Mutations in a nanobody directed at an Entamoeba ADF-H domain protein

The target is an ADF-H domain-containing protein from Entamoeba.

Target sequence: MVEAAMKVMNSLDCPHGEYIILDYNQNKLVFRERGNGITELKNALHDDQVSFVLLALRLELQGIPDQVRLIFMHWKGPAVKRMVMVKANQFVQQALEILSPNHGQLEVIGKNEFTEAIISEKWKPSAGSHVIN

Starting nanobody, numbered sequentially like the target: QVQLVETGGGLVQPGGSLKLSCAASGSLSSMKRLGWYRQAPGKQRELVATMLGPGLTESEDSVKGRFTISRDNAKNTVYLQMNSLKPEDTAVYYCNAARELWSEEQYWGQGTQVTVSS

Modelled complex:
């Protein structure tokens, strides 16, 4: 259930790499899964789907270790048809409301840069780009 | 302050249906999370169905496809439609509401008994 998954995401002891996936399906959002791991999340993103993700990372920020950051991702599968993509984009605000709070928001259009290092840099408000290719 | 009162419980045969109602004393339209929980004798209270924001609904696996949560903001009422009832659905059913999706502040009803038995 989404409620149980979000309770974990919002906890002070949320595990590094914890994630939630909501799929766009036929004009609605559907909870698909929760899991743990950046590689696991990468593999769970399907080329023919638009999905909305919340990912937890435990990071060192400004010299302070073990800071939880919740990162929202709008996954835009490369095989998604244009009409479906336009319809799915109308659900971004609903997904943001469900997957809140979050500390940063990324557009994810490919998996070449889908690594912890790149995600850890691009989520920040000060990053030059918030797109994962 | 919001008070929640459940009605519609009762005794029903296996395979039957019930529709539970939860009347709210305050504005239900301001509630971002609505839910139904149940507690069987000797068991912990468990989430049965939830409605998040404007349209994400979800049901616990054992009731998926059989139970549907809905609301009528004009009547200030939350519903649980229960179909294909089984003896293991026997429990006290509680209505739950929260103003924010993930806040600890929430409101509970007193519960209504549902008994599924021959």

All structures and changes in binding described here are computed, not measured.

Trial 1. The mutation K32R replaces Lys32 in the nanobody's CDR1, which forms a salt bridge with Glu97 on a target helix. Binding is predicted to stay essentially unchanged. Arg32 makes the same salt bridge, suggesting that either positive side chain can serve this carboxylate. The starting design remains the incumbent, the best design so far.

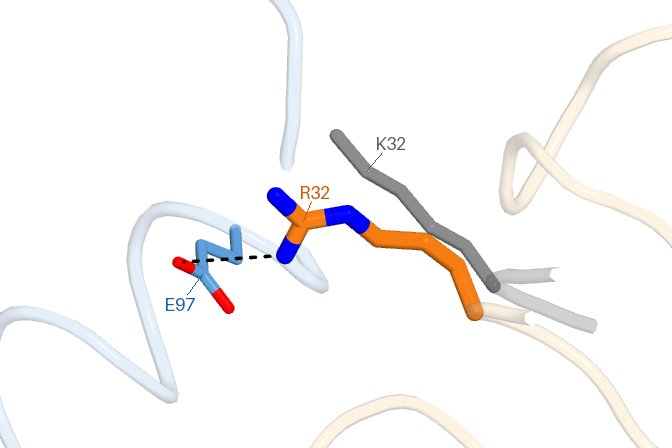
K32R beside target Glu97, with the old side chain in gray, the new one in orange and target residues in blue. Throughout, dashed lines are the polar contacts of just the one model drawn; the text counts only contacts that most of the models share.

Trial 2. G55A adds a methyl group to Gly55 in CDR2, a residue with no lasting target contact. The result is a large predicted gain. Ala55 forms a backbone-to-backbone hydrogen bond with Leu29 on a target strand, hydrogen-bonds through its backbone to target Gln94, and packs against both of these and target Phe91. Nanobody Leu52 also reaches target Ile98, although the Lys32 salt bridge is lost. The methyl probably fills a small space while restricting the loop to a shape that suits these hydrogen bonds. This variant becomes the incumbent.

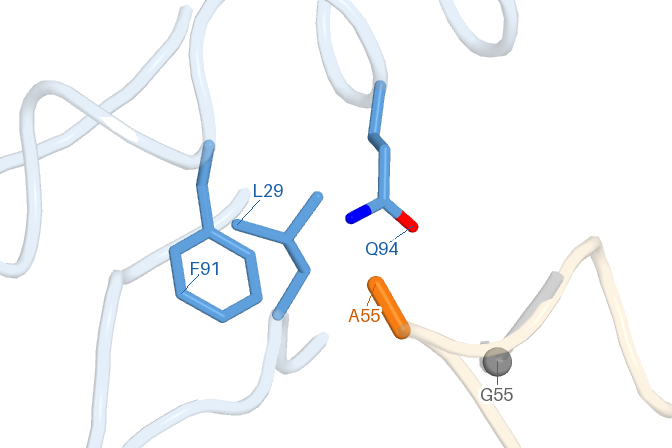
G55A with target Leu29, Phe91 and Gln94.

Trial 3. In CDR3, L101V shortens a leucine that lies against target Glu97 and Ile98. The mutation is predicted to stabilize the complex and is carried forward. Val101 touches only Glu97, while nanobody Lys32 packs against that glutamate and recovers its salt bridge. Some packing disappears, between nanobody Leu52 and Leu56 and target Val2, and between Ala55 and target Gln94. The smaller side chain may let the loops settle better around Glu97.

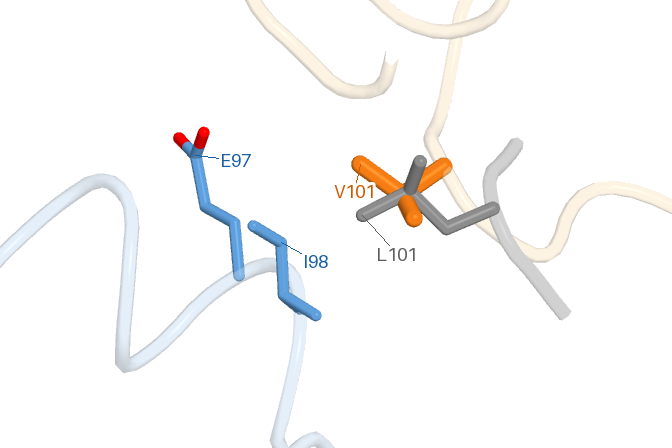
L101V with target Glu97 and Ile98.

Trial 4. L28I exchanges Leu28 of CDR1, which makes no persistent contact with the target, for its isomer. No appreciable change in binding is predicted. Ile28 also stays clear of the target, so moving the side chain's branch point probably matters little to the interface. The incumbent stands.

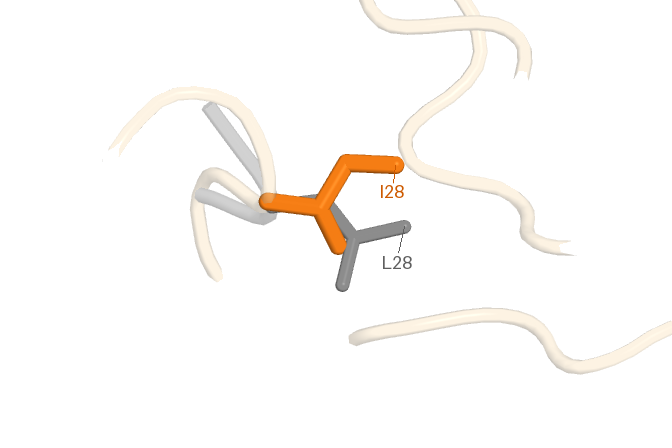
L28I, with no target residue near enough to be drawn.

Trial 5. K32R is now combined with T57S in CDR2. Lys32 packs against target Glu97 and forms a salt bridge with it, while Thr57 has no regular partner on the target. Together the mutations are predicted to boost binding, and both enter the incumbent. Arg32 keeps the lysine's contacts, and Ser57 just grazes target Leu29. These small differences do not explain the gain. K32R alone was neutral in an earlier background, but T57S is not tested alone, so neither can take the credit.

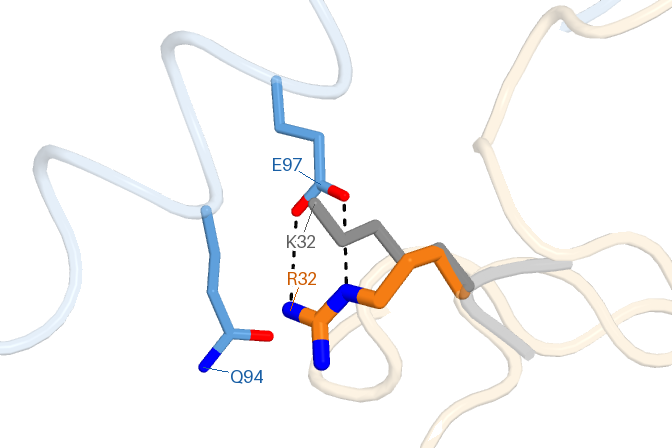
K32R with target Gln94 and Glu97.

Trial 6. T50M in CDR2 is paired with W102V in CDR3. Thr50 packs against target Met1 and hydrogen-bonds to target Glu3. Trp102 covers the target's helical residues Glu3, Met6 and Ile98, and hydrogen-bonds to the Ile98 backbone. The pair is predicted to destabilize the complex severely, and the incumbent is kept. No reliable binding arrangement emerges, so new contacts cannot be described. Valine lacks the indole's broad surface and hydrogen-bond donor, and methionine lacks the threonine hydroxyl. Either change, or both, could be responsible.

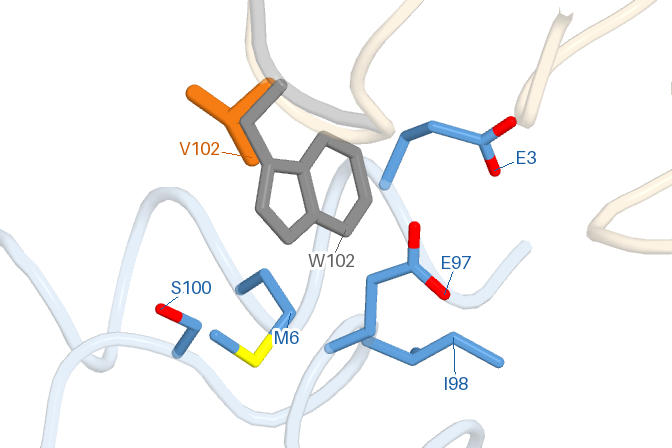
W102V, laid onto the incumbent's pose, with target Glu3, Met6, Glu97, Ile98 and Ser100.

Trial 7. V101A trims the CDR3 valine that rests on target Glu97. This is expected to hurt binding, so valine stays. Ala101 scarcely reaches Glu97, and neighboring Trp102 loses its packing on target Ile98. New contacts form from nanobody Tyr37 to target Glu3 and from nanobody Pro54 to target Lys28 and Gln94, but they apparently do not compensate. Alanine may be too small to support this part of the interface.

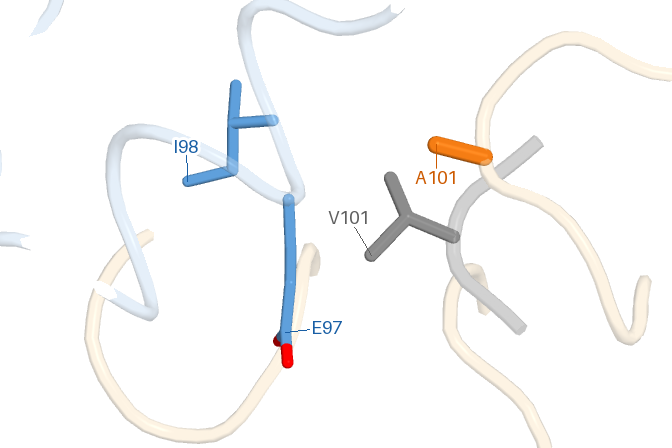
V101A with target Glu97 and Ile98.

Trial 8. A55V enlarges Ala55 in CDR2, which in the incumbent packs against target Leu29, Phe91 and Gln94 and uses its backbone to hydrogen-bond to Leu29 and Gln94. The outcome is a predicted loss, and the mutation is dropped. Val55 keeps the packing and the bond to Leu29 but loses the bond to Gln94. Taken with the glycine result, this suggests a space suited to one methyl group, where a branched side chain displaces the backbone.

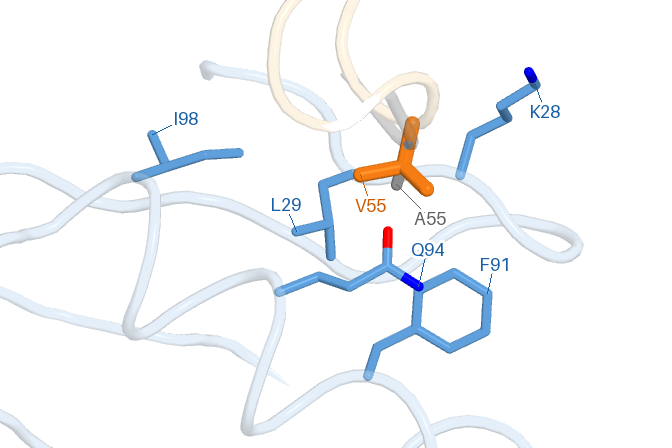
A55V with target Lys28, Leu29, Phe91, Gln94 and Ile98.

Trial 9. L56I alters the CDR2 leucine that sits against a hydrophobic patch formed by target Leu22 and Leu29, both on strands, and helical Ile98. Binding is predicted to diminish sharply, and the incumbent is unchanged. The variant cannot be placed on the target with confidence, which leaves the cause uncertain. Isoleucine matches leucine in size but branches nearer the backbone, so it may fit the patch poorly or distort the loop. The swap that was harmless away from the target in trial 4 appears costly here.

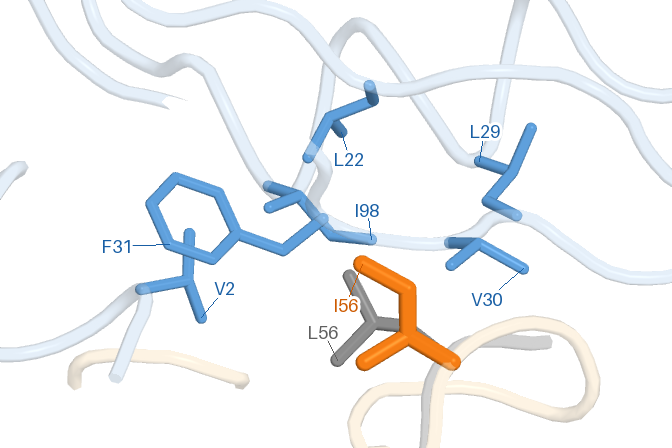
L56I with target Val2, Leu22, Leu29, Val30, Phe31 and Ile98.

Trial 10. T50S removes a methyl group from Thr50 in CDR2, which touches target Met1 and hydrogen-bonds to target Glu3. The mutation is expected to help binding and joins the incumbent. Ser50 gives up the Met1 packing but keeps the bond to Glu3, and nanobody Glu58 gains a hydrogen bond to the Met1 backbone. The hydroxyl seems to be the useful feature, and removing the methyl may give the target's N-terminus room to settle against Glu58.

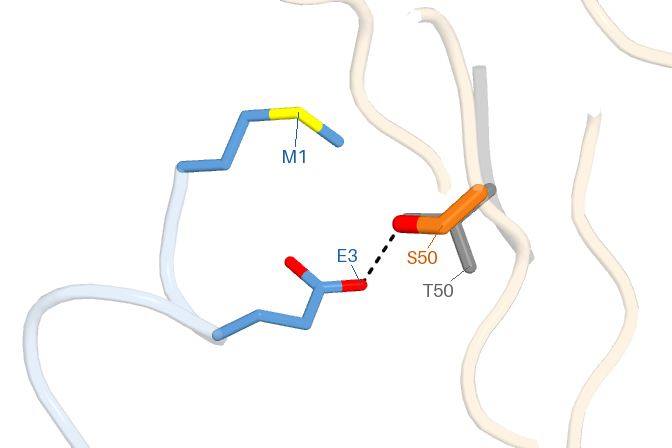
T50S with target Met1 and Glu3.

Trial 11. V101L restores the original leucine in CDR3, in place of the valine that packs on target Glu97. The reversal is predicted to destabilize the complex and is not kept. Leu101 regains contact with target Ile98, and nanobody Leu52 and Trp102 now touch target Val2, but nanobody Glu58 loses its bond to the target's Met1 backbone. As in trial 3, extra packing does not make leucine the better residue. Its bulk may shift the nanobody from a more favorable position.

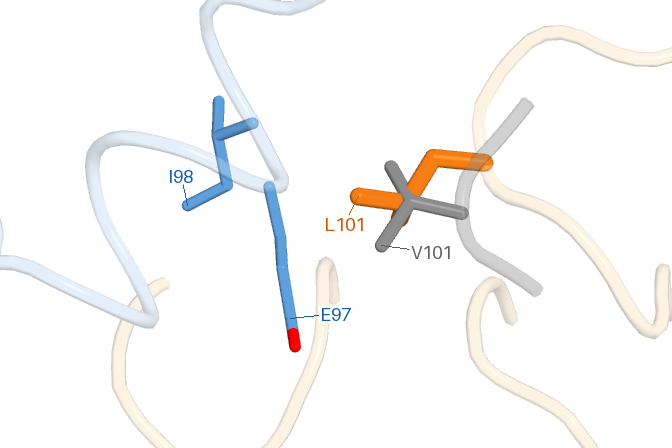
V101L with target Glu97 and Ile98.

Trial 12. S50T and E58D are made together in CDR2. Ser50 hydrogen-bonds to target Glu3. Glu58 hydrogen-bonds to the backbone of target Met1 and Val2, packs against target Met1 and Phe31, and lies near the like charge of Glu3. The pair gives a predicted loss, leaving the incumbent in place. Thr50 touches Met1 but makes no bond to Glu3. Asp58 keeps the Met1 packing and the Val2 bond, but no longer reaches Phe31 or the Met1 backbone. Threonine already trailed serine in trial 10, so any separate cost of the shorter acid is unresolved.

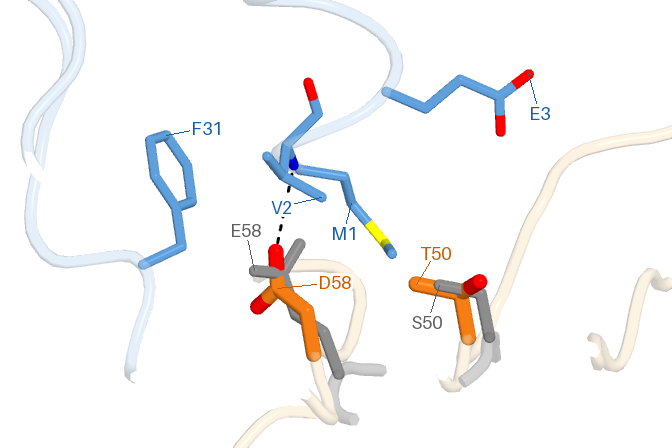
E58D and S50T with target Met1, Val2, Glu3 and Phe31.

Trial 13. S50R puts a long, positive side chain in place of the CDR2 serine that hydrogen-bonds to target Glu3. The mutation is predicted to diminish binding, and serine is retained. Arg50 does form a salt bridge with Glu3, and nanobody Glu58 no longer sits close to that like charge. However, Glu58 loses its bond to the target's Met1 backbone, and framework Leu47 loses its packing on Glu3. Added packing by Glu58 on target Val2 and by Val101 on target Ile98 does not offset this. As with threonine, crowding near the target's N-terminus is a plausible cause.

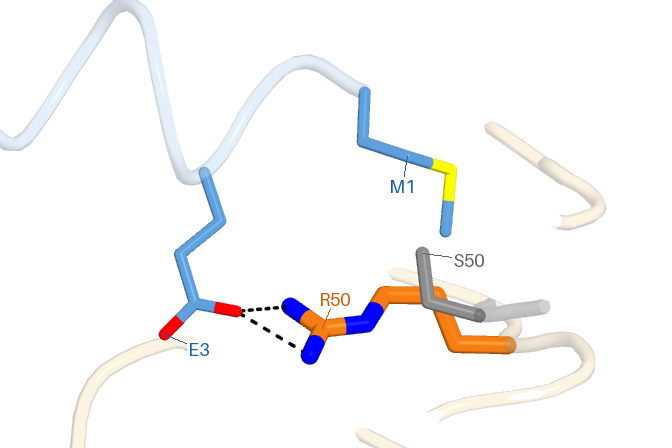
S50R with target Met1 and Glu3.

Trial 14. E58M in CDR2 accompanies V101R in CDR3. Glu58 bonds to the backbone of target Met1 and Val2 and packs on Met1 and Phe31, while Val101 rests on target Glu97. A large loss is predicted, and neither mutation is adopted. The modelled complex is too uncertain to show new contacts. Methionine cannot reproduce the carboxylate's hydrogen bonds, and arginine, although opposite in charge to Glu97, may be too bulky where even leucine was disfavored. The two effects cannot be separated.

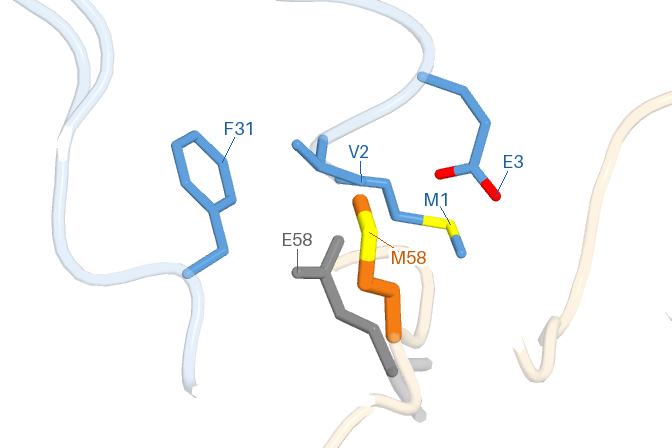
E58M, laid onto the incumbent's pose, with target Met1, Val2, Glu3 and Phe31.

Trial 15. L52D substitutes an acid for the CDR2 leucine that packs against target Ile98. This is expected to hurt binding greatly, and the incumbent again stands. No dependable placement on the target is found. A likely reason is that aspartate removes a hydrophobic contact and brings a charge against nonpolar surface, not far from the target's negative Glu3.

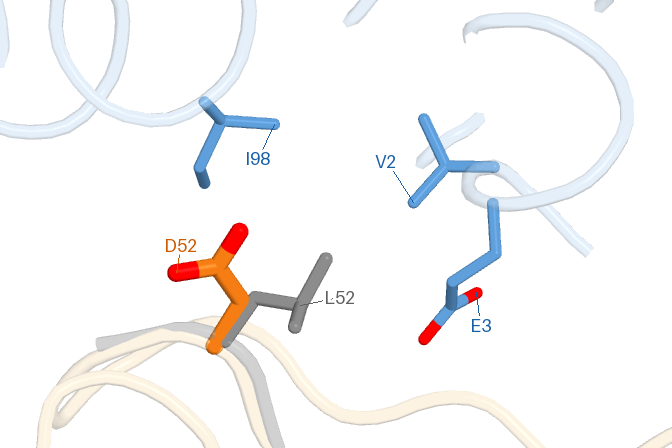
L52D, laid onto the incumbent's pose, with target Val2, Glu3 and Ile98.

The best design overall is the one from trial 10, carrying K32R, T50S, G55A, T57S and L101V. Its interface is modelled with confidence, and it is predicted to bind far better than the starting nanobody.

Final sequence: QVQLVETGGGLVQPGGSLKLSCAASGSLSSMRRLGWYRQAPGKQRELVASMLGPALSESEDSVKGRFTISRDNAKNTVYLQMNSLKPEDTAVYYCNAAREVWSEEQYWGQGTQVTVSS

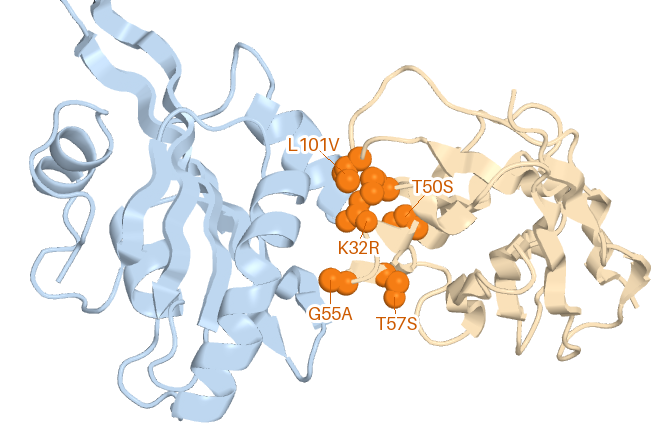
The final complex, with the target in pale blue, the nanobody in pale orange and side chains that differ from the start as orange spheres.

On the target's hydrophobic surface, the predictions favor a closely fitted CDR2. Alanine at nanobody position 55 packs on target Leu29 and Phe91 while its backbone bonds to Leu29 and Gln94. Leucine at 56 covers target Val2, Leu22, Leu29 and Ile98, and leucine at 52 adds to the cover on Ile98. From CDR3, Trp102 spans target Glu3, Met6 and Ile98 and appears worth keeping, although it was replaced only alongside another mutation.

At the target's N-terminus, the predictions favor serine at nanobody position 50, a small hydrogen-bond donor for Glu3. Glu58 bonds to the target backbone there, though its contribution was likewise never isolated. Target Glu97 is best served by a positive residue at position 32, with valine at 101. Arg32 and Ser57 are supported as a pair.

The predictions argue against glycine or valine at 55, isoleucine at 56, an acid at 52, and alanine or leucine at 101. They also disfavor residues larger than serine at 50, even one that offers a salt bridge. At this site, the size and shape of a side chain appear to matter more than simply adding contacts.